Single mutations in a nanobody against a DUF2442 protein

The target is a DUF2442 domain-containing protein from Actinomycetota, with the sequence: MLEVTVLRPYAQFPDETVIAYSDIREDQTVEIAIERPRDWGFDSARCLMPAYRWFDIDGFSDKDLAGFELFLRNNAPLIFEFANDPNSGWRAA

The starting nanobody, numbered sequentially and not by an antibody scheme, is: EVQLVESGGGLVQPGGSLTLSCAASGSIFSINNVAWYRQAPGKKRELVAGILFGGVTYYADSVKGRFTISRDNAKNSVYLQMNSLRAEDTAVYYCAVILRGRGRPGHWGQGTLVTVSS

Backbone model:
């Protein structure tokens, strides 16, 4: 069965990279999506917190993912706070 | 089957404006990233503008300040407002849907031609 995850933006970087998060799931995980614009499309990756399991990686290097993981670890308390309250982050369009 | 249909292309003078529209046969735009690409003769297809997850917009440097992407989920439609058009904007413009986890379009329209010429 195809699963559809609703994502809300958490941060946008100066290079226009966007990091987004899901609502918290019953198993107490949050899915993270990261997209970086390129001339041809987007680099993309997903990460499942709090395990920090990376999947669906397209275009990001291991160095990129290590930097993003550090960011996620430093922001985890706020990310989980937002994920537990779907009205606390950005408004979805 | 999802179908994407672009419209609004045509011939316009430099400095002019056009609005491109993209209609889908389903509710695909409410749950996926949407983007406009363009391809000029002899060049590679390039990303022009996008609506990312959470409604965040992206624009290529060549069109920032001149083009505006928008989405109307009730009409299942996406728009590209193009102002201050230049000759280098001449291209076939394609609407695309970018599926989760891919970073590249999964569905394309047939394209609509925009010609900017005196």

All structures and outcomes described here are computed predictions, not experimental measurements.

It seems that Phe53Val, placed in CDR2 of the starting nanobody, is favorable to predicted binding. Valine keeps the phenylalanine's contacts with target Leu7, Val18, Ala20, Ala33 and Glu35 and adds a backbone hydrogen bond to Glu35. The smaller side chain may let the loop settle closer to this mostly hydrophobic patch. The mutant becomes the incumbent, the design on which the next mutation is made.

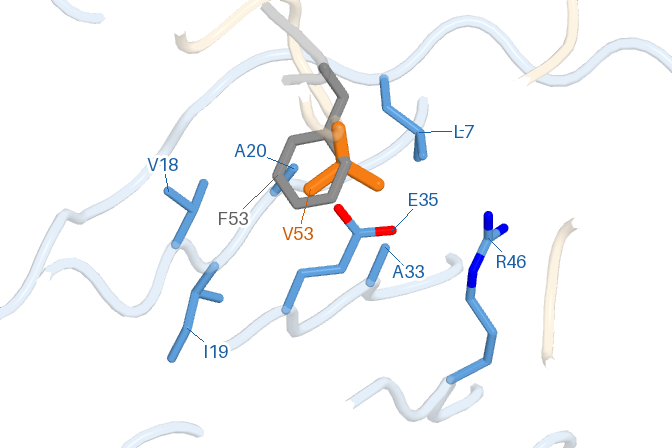
Phe53Val beside target Leu7, Val18, Ala20 and Glu35, with the old side chain gray, the new one orange and target residues blue. Each close-up shows one of several predicted models, with close polar atoms joined by dashes; the description keeps to bonds found in a majority of the models.

The predicted consequence of Gly103Ser, in CDR3, is greatly strengthened binding. Serine retains the glycine's backbone hydrogen bond with target Phe42 and engages target Asp58 through both backbone and side chain, a small hydroxyl being a natural partner for a carboxylate. Elsewhere, binder Tyr58 reaches target Phe42 and binder Arg100 gains a salt bridge with target Asp56, while binder Leu47 loses its backbone bond to target Asp39. This mutation is carried forward.

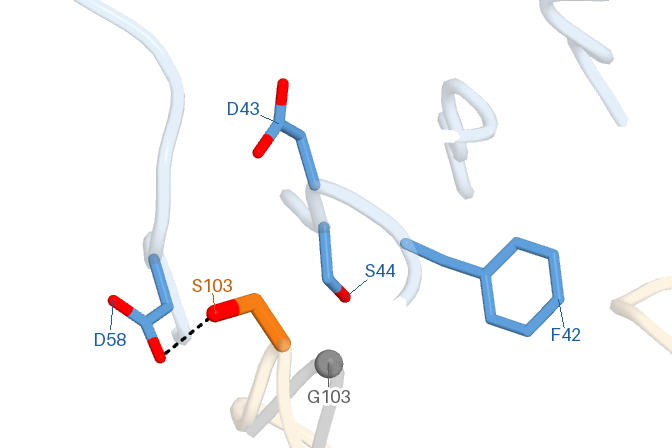
Gly103Ser with target Phe42, Asp43, Ser44 and Asp58.

Set against the incumbent, the Ser103Arg mutant is predicted to bind more weakly. Arginine keeps the backbone bonds, forms salt bridges with target Asp43 and Asp58, and lies against target Trp40. These gains do not explain the result, although losing the hydroxyl bond and confining a long side chain may outweigh them.

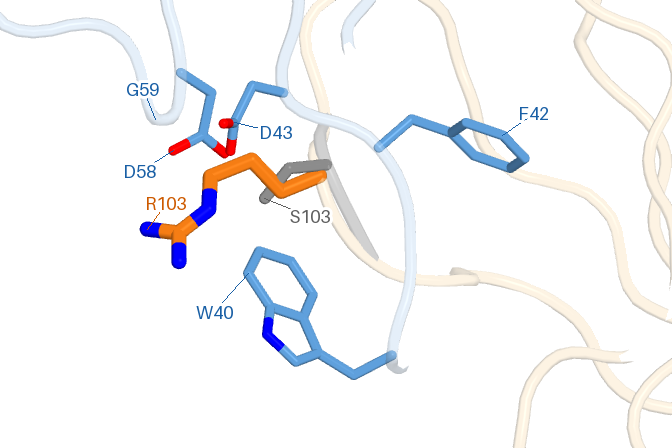
Ser103Arg with target Trp40, Phe42, Asp43 and Asp58.

Mutant Gly101Tyr, modelled against the target, shows a large loss in affinity. This CDR3 glycine only grazes target Ser44, Asp56 and Asp58, yet with tyrosine no reliable complex emerges. There may be no room for a ring.

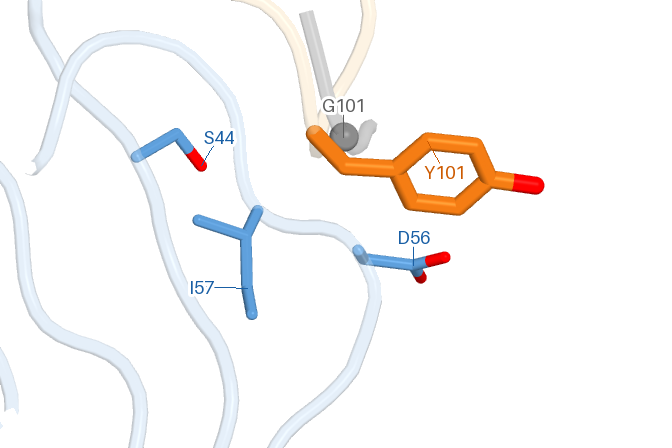
Gly101Tyr laid onto the incumbent's pose, near target Ser44, Asp56 and Ile57.

Gly101Asn appears strongly unfavorable to predicted binding. Asparagine makes a hydrogen bond to target Asp56 that glycine lacks, but binder Arg100 loses its salt bridge to that same residue. The new side chain may disturb the loop more than its bond repays.

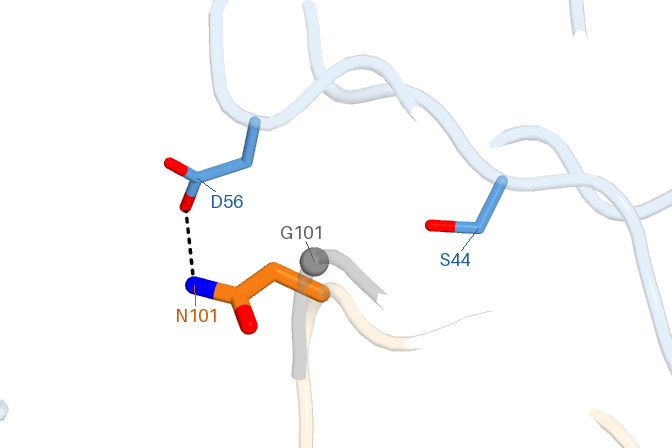
Gly101Asn with target Ser44 and Asp56.

The computed consequence of Ser103Thr is greatly weakened binding. Threonine keeps the backbone bond with target Phe42, but both hydrogen bonds to target Asp58 disappear and the nanobody shifts. Since threonine also has a hydroxyl, its extra methyl probably prevents the close fit available to serine.

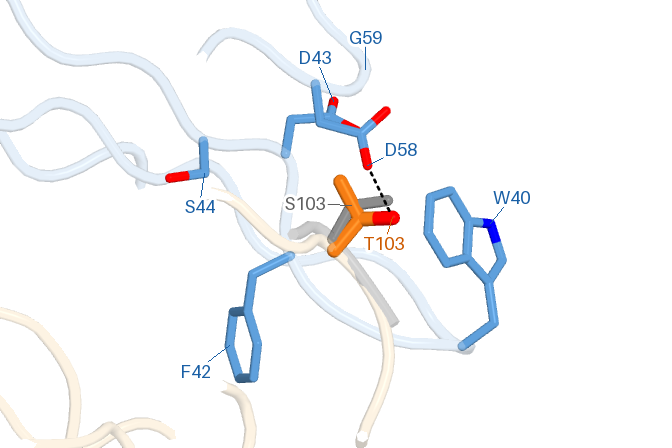
Ser103Thr with target Trp40, Phe42 and Asp58.

The Ile31Val mutant and the incumbent are predicted to bind about equally. In CDR1, isoleucine brushes target Leu2 and Val4, while valine rests against Val4. This modest hydrophobic exchange seems to matter little, and isoleucine stays.

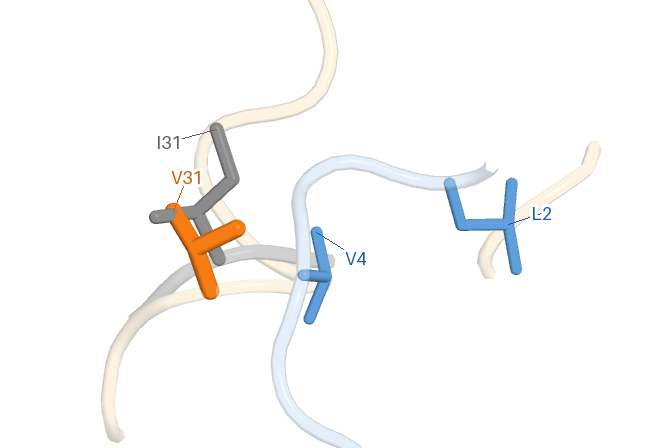
Ile31Val with target Leu2 and Val4.

Mutant Gly54Tyr, in CDR2, shows essentially no change in computed affinity. Where glycine scarcely meets target Leu7 and Pro9, tyrosine covers target Leu7, Val18 and Ala20 and hydrogen bonds to Glu35. However, binder Asn33 loses its own bond to that glutamate, and binder Val53 gives up target Leu7 and Ala20. The ring apparently takes over its neighbors' contacts, and it is not retained.

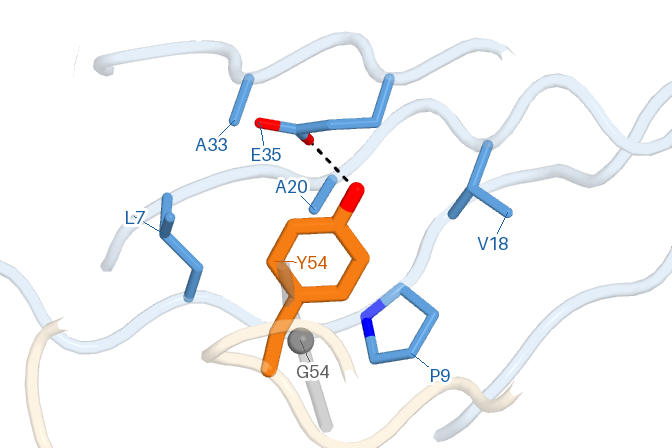
Gly54Tyr with target Leu7, Val18, Ala20 and Glu35.

It seems that Gly101Ser, placed in the incumbent, is highly unfavorable to predicted binding. The glycine's light contact with target Ser44, Asp56 and Asp58 gives way to a complex that cannot be modelled with confidence. Even a small polar side chain appears difficult to accommodate.

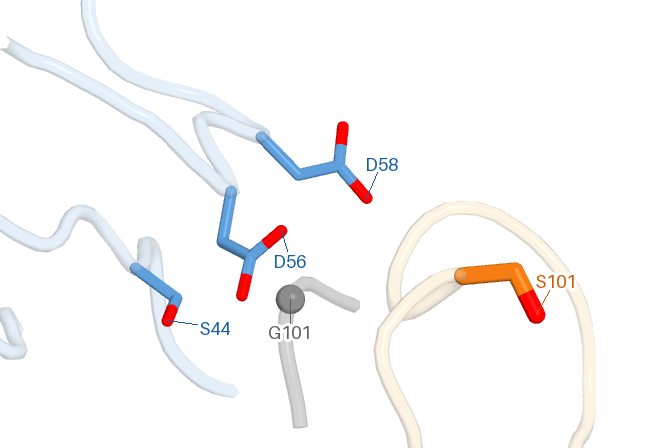
Gly101Ser laid onto the incumbent's pose, near target Ser44, Asp56 and Asp58.

The expected consequence of Gly50Lys is much weaker binding. This CDR2 glycine lies just within reach of target Phe42, and the mutant has no dependable placement. A long, charged side chain would plausibly crowd the target's ring, around which binder Leu47, Leu52, Tyr58 and Ile98 gather.

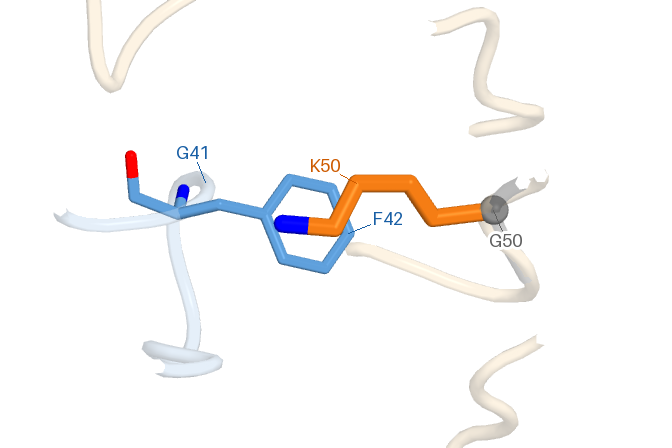
Gly50Lys laid onto the incumbent's pose, near target Gly41 and Phe42.

Compared with the incumbent, the Gly101Lys mutant is predicted to bind far more weakly. A positive charge could in principle complement target Asp56 and Asp58, which lie beside the glycine, but no convincing bound arrangement results. Charge does not appear to compensate for giving up glycine.

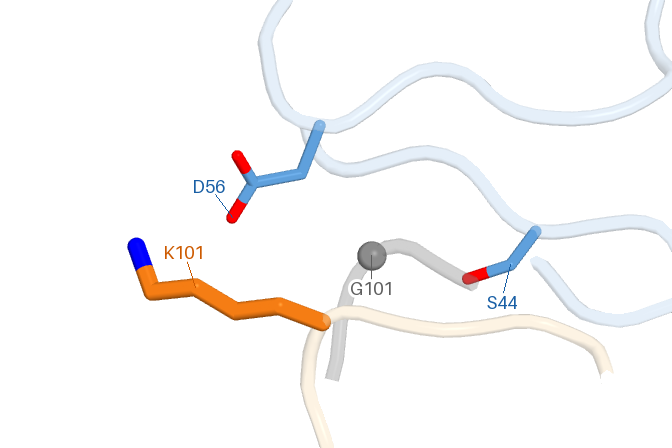
Gly101Lys with target Ser44 and Asp56.

Mutant Val53Met shows a loss in modelled affinity. Methionine keeps all of valine's contacts, including the backbone bond to target Glu35, and also reaches target Ile34. The contacts alone do not account for the loss, but phenylalanine also fares worse than valine, which suggests that this patch prefers a compact side chain.

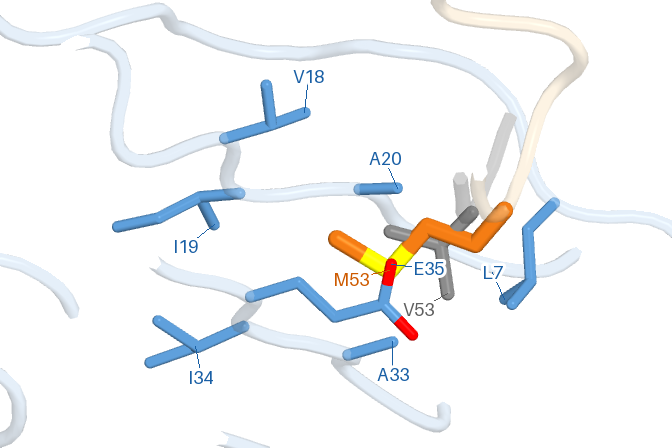
Val53Met with target Leu7, Val18, Ala20, Ile34 and Glu35.

Leu52Phe, placed in CDR2 of the incumbent, seems strongly unfavorable to predicted binding. Both side chains touch target Phe42, but with phenylalanine binder Tyr58 loses that contact, and binder Leu47 leaves target Gly41 while regaining its backbone bond to target Asp39. The larger, flatter side chain may disrupt the shared packing around the target's ring.

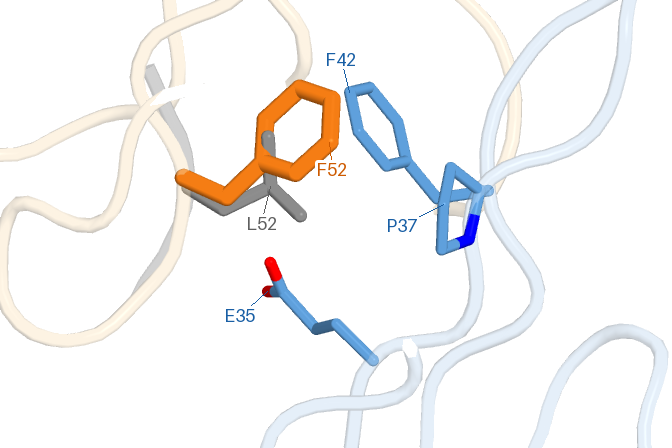
Leu52Phe with target Glu35, Pro37 and Phe42.

The computed consequence of Gly101Ala is greatly weakened binding. Only a methyl is added beside target Ser44, Asp56 and Asp58, yet the nanobody can no longer be placed reliably. With tyrosine, asparagine, serine and lysine also costly, the likely explanation is that CDR3 needs either the close approach or the backbone angles that glycine permits.

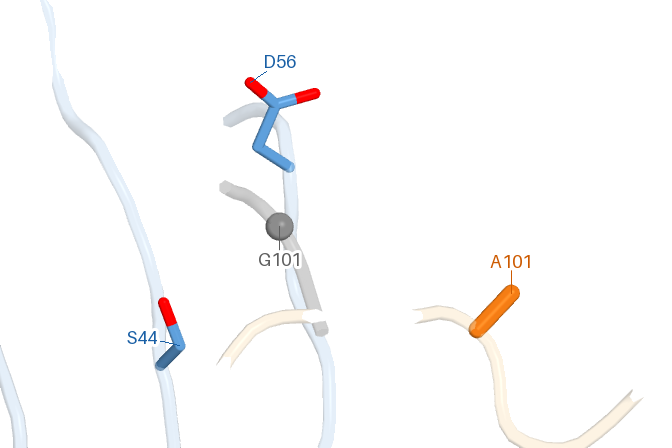
Gly101Ala laid onto the incumbent's pose, near target Ser44 and Asp56.

Relative to the incumbent, the Val53Glu mutant is expected to bind far more weakly. Valine's hydrophobic contacts and its backbone bond to target Glu35 all vanish, and glutamate instead forms a salt bridge with target Arg46. A carboxylate is probably ill suited to a nonpolar patch bordered by another acid, and the new ion pair does not make up the difference.

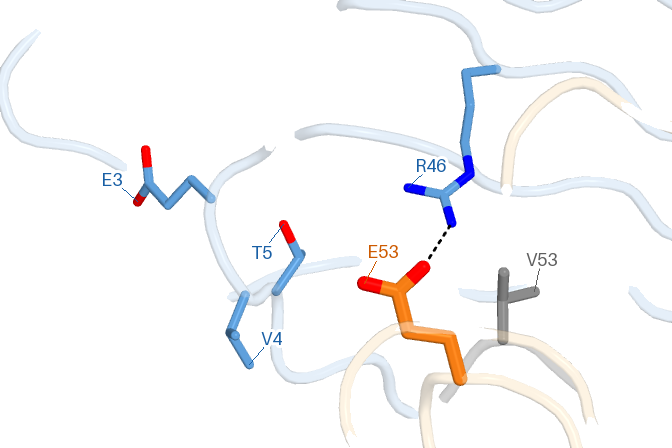
Val53Glu, with the incumbent laid onto the mutant's pose, near target Glu3, Val4, Thr5 and Arg46.

Mutant Tyr58Ser, modelled against the target, shows a large loss in affinity. This CDR2 tyrosine spans target Glu16, Pro37 and Phe42, whereas the serine mutant yields no trustworthy complex. Serine keeps a hydroxyl but lacks the ring, so the reach and broad surface of tyrosine are probably what matter.

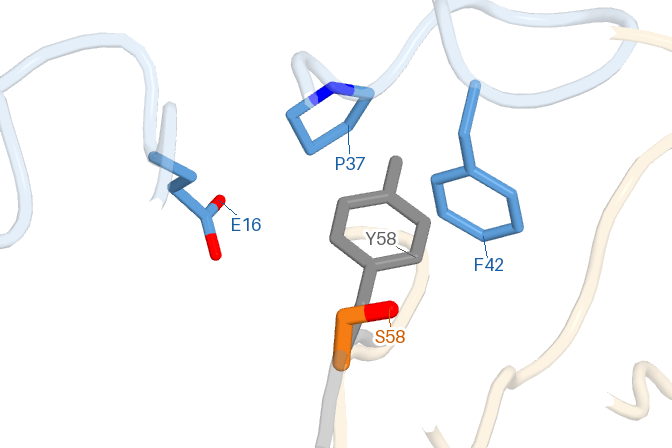
Tyr58Ser laid onto the incumbent's pose, near target Glu16, Pro37 and Phe42.

It seems that Gly54Ala, placed in the incumbent, is favorable to predicted binding. The glycine's glancing contact becomes packing against target Leu7, Arg8 and Pro9, and binder Leu52 now reaches target Val18. Binder Val53 gives up target Ala20, Ala33 and its backbone bond to Glu35. A methyl may fill a small gap here, and unlike tyrosine it leaves binder Asn33 bonded to target Glu35. The mutation is kept.

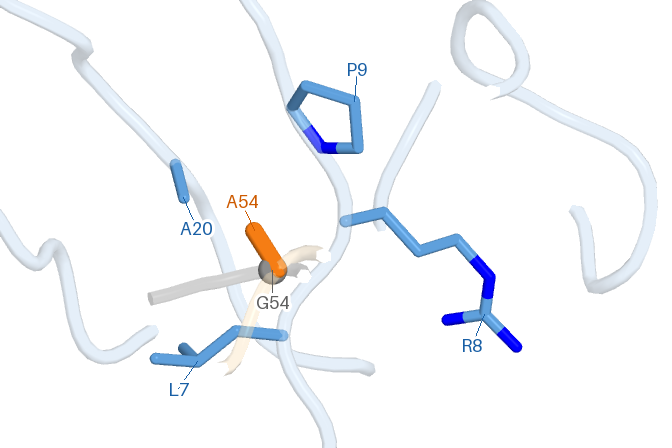
Gly54Ala with target Leu7, Arg8, Pro9 and Ala20.

The best design overall is Phe53Val+Gly54Ala+Gly103Ser, which has a confidently modelled interface and is predicted to bind far better than the starting nanobody. Its sequence is: EVQLVESGGGLVQPGGSLTLSCAASGSIFSINNVAWYRQAPGKKRELVAGILVAGVTYYADSVKGRFTISRDNAKNSVYLQMNSLRAEDTAVYYCAVILRGRSRPGHWGQGTLVTVSS

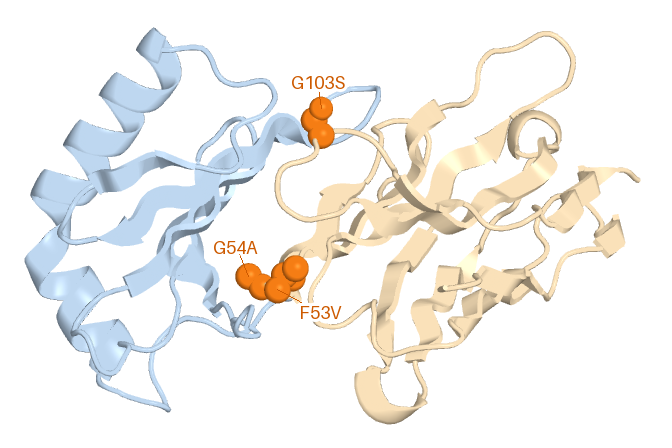
The whole final complex, with the target pale blue, the binder pale orange and the side chains that differ from the start as orange spheres.

The predictions favor a binder that surrounds target Phe42 with closely fitted hydrophobic side chains, here Leu47, Leu52, Tyr58 and Ile98, while binder Tyr37 and Arg104 meet the nearby target Trp40. Along target Leu7 to Pro9, they favor small nonpolar residues, with valine at binder position 53 and alanine at 54. Facing target Asp56 and Asp58, CDR3 does best with glycine at 101 and serine at 103, alongside the salt bridge from binder Arg100. Binder Asn33 and Lys64 add polar links to target Glu35 and Glu16, respectively, although no mutant tests them directly.

The predictions disfavor every replacement tried for binder Gly101, a branched or long residue at 103, a bulky or acidic one at 53, lysine at 50, phenylalanine at 52, and removal of the ring at 58. On this target, a side chain that fits and preserves the main interactions of its neighbors is generally predicted to do better than a larger one that simply makes more contacts.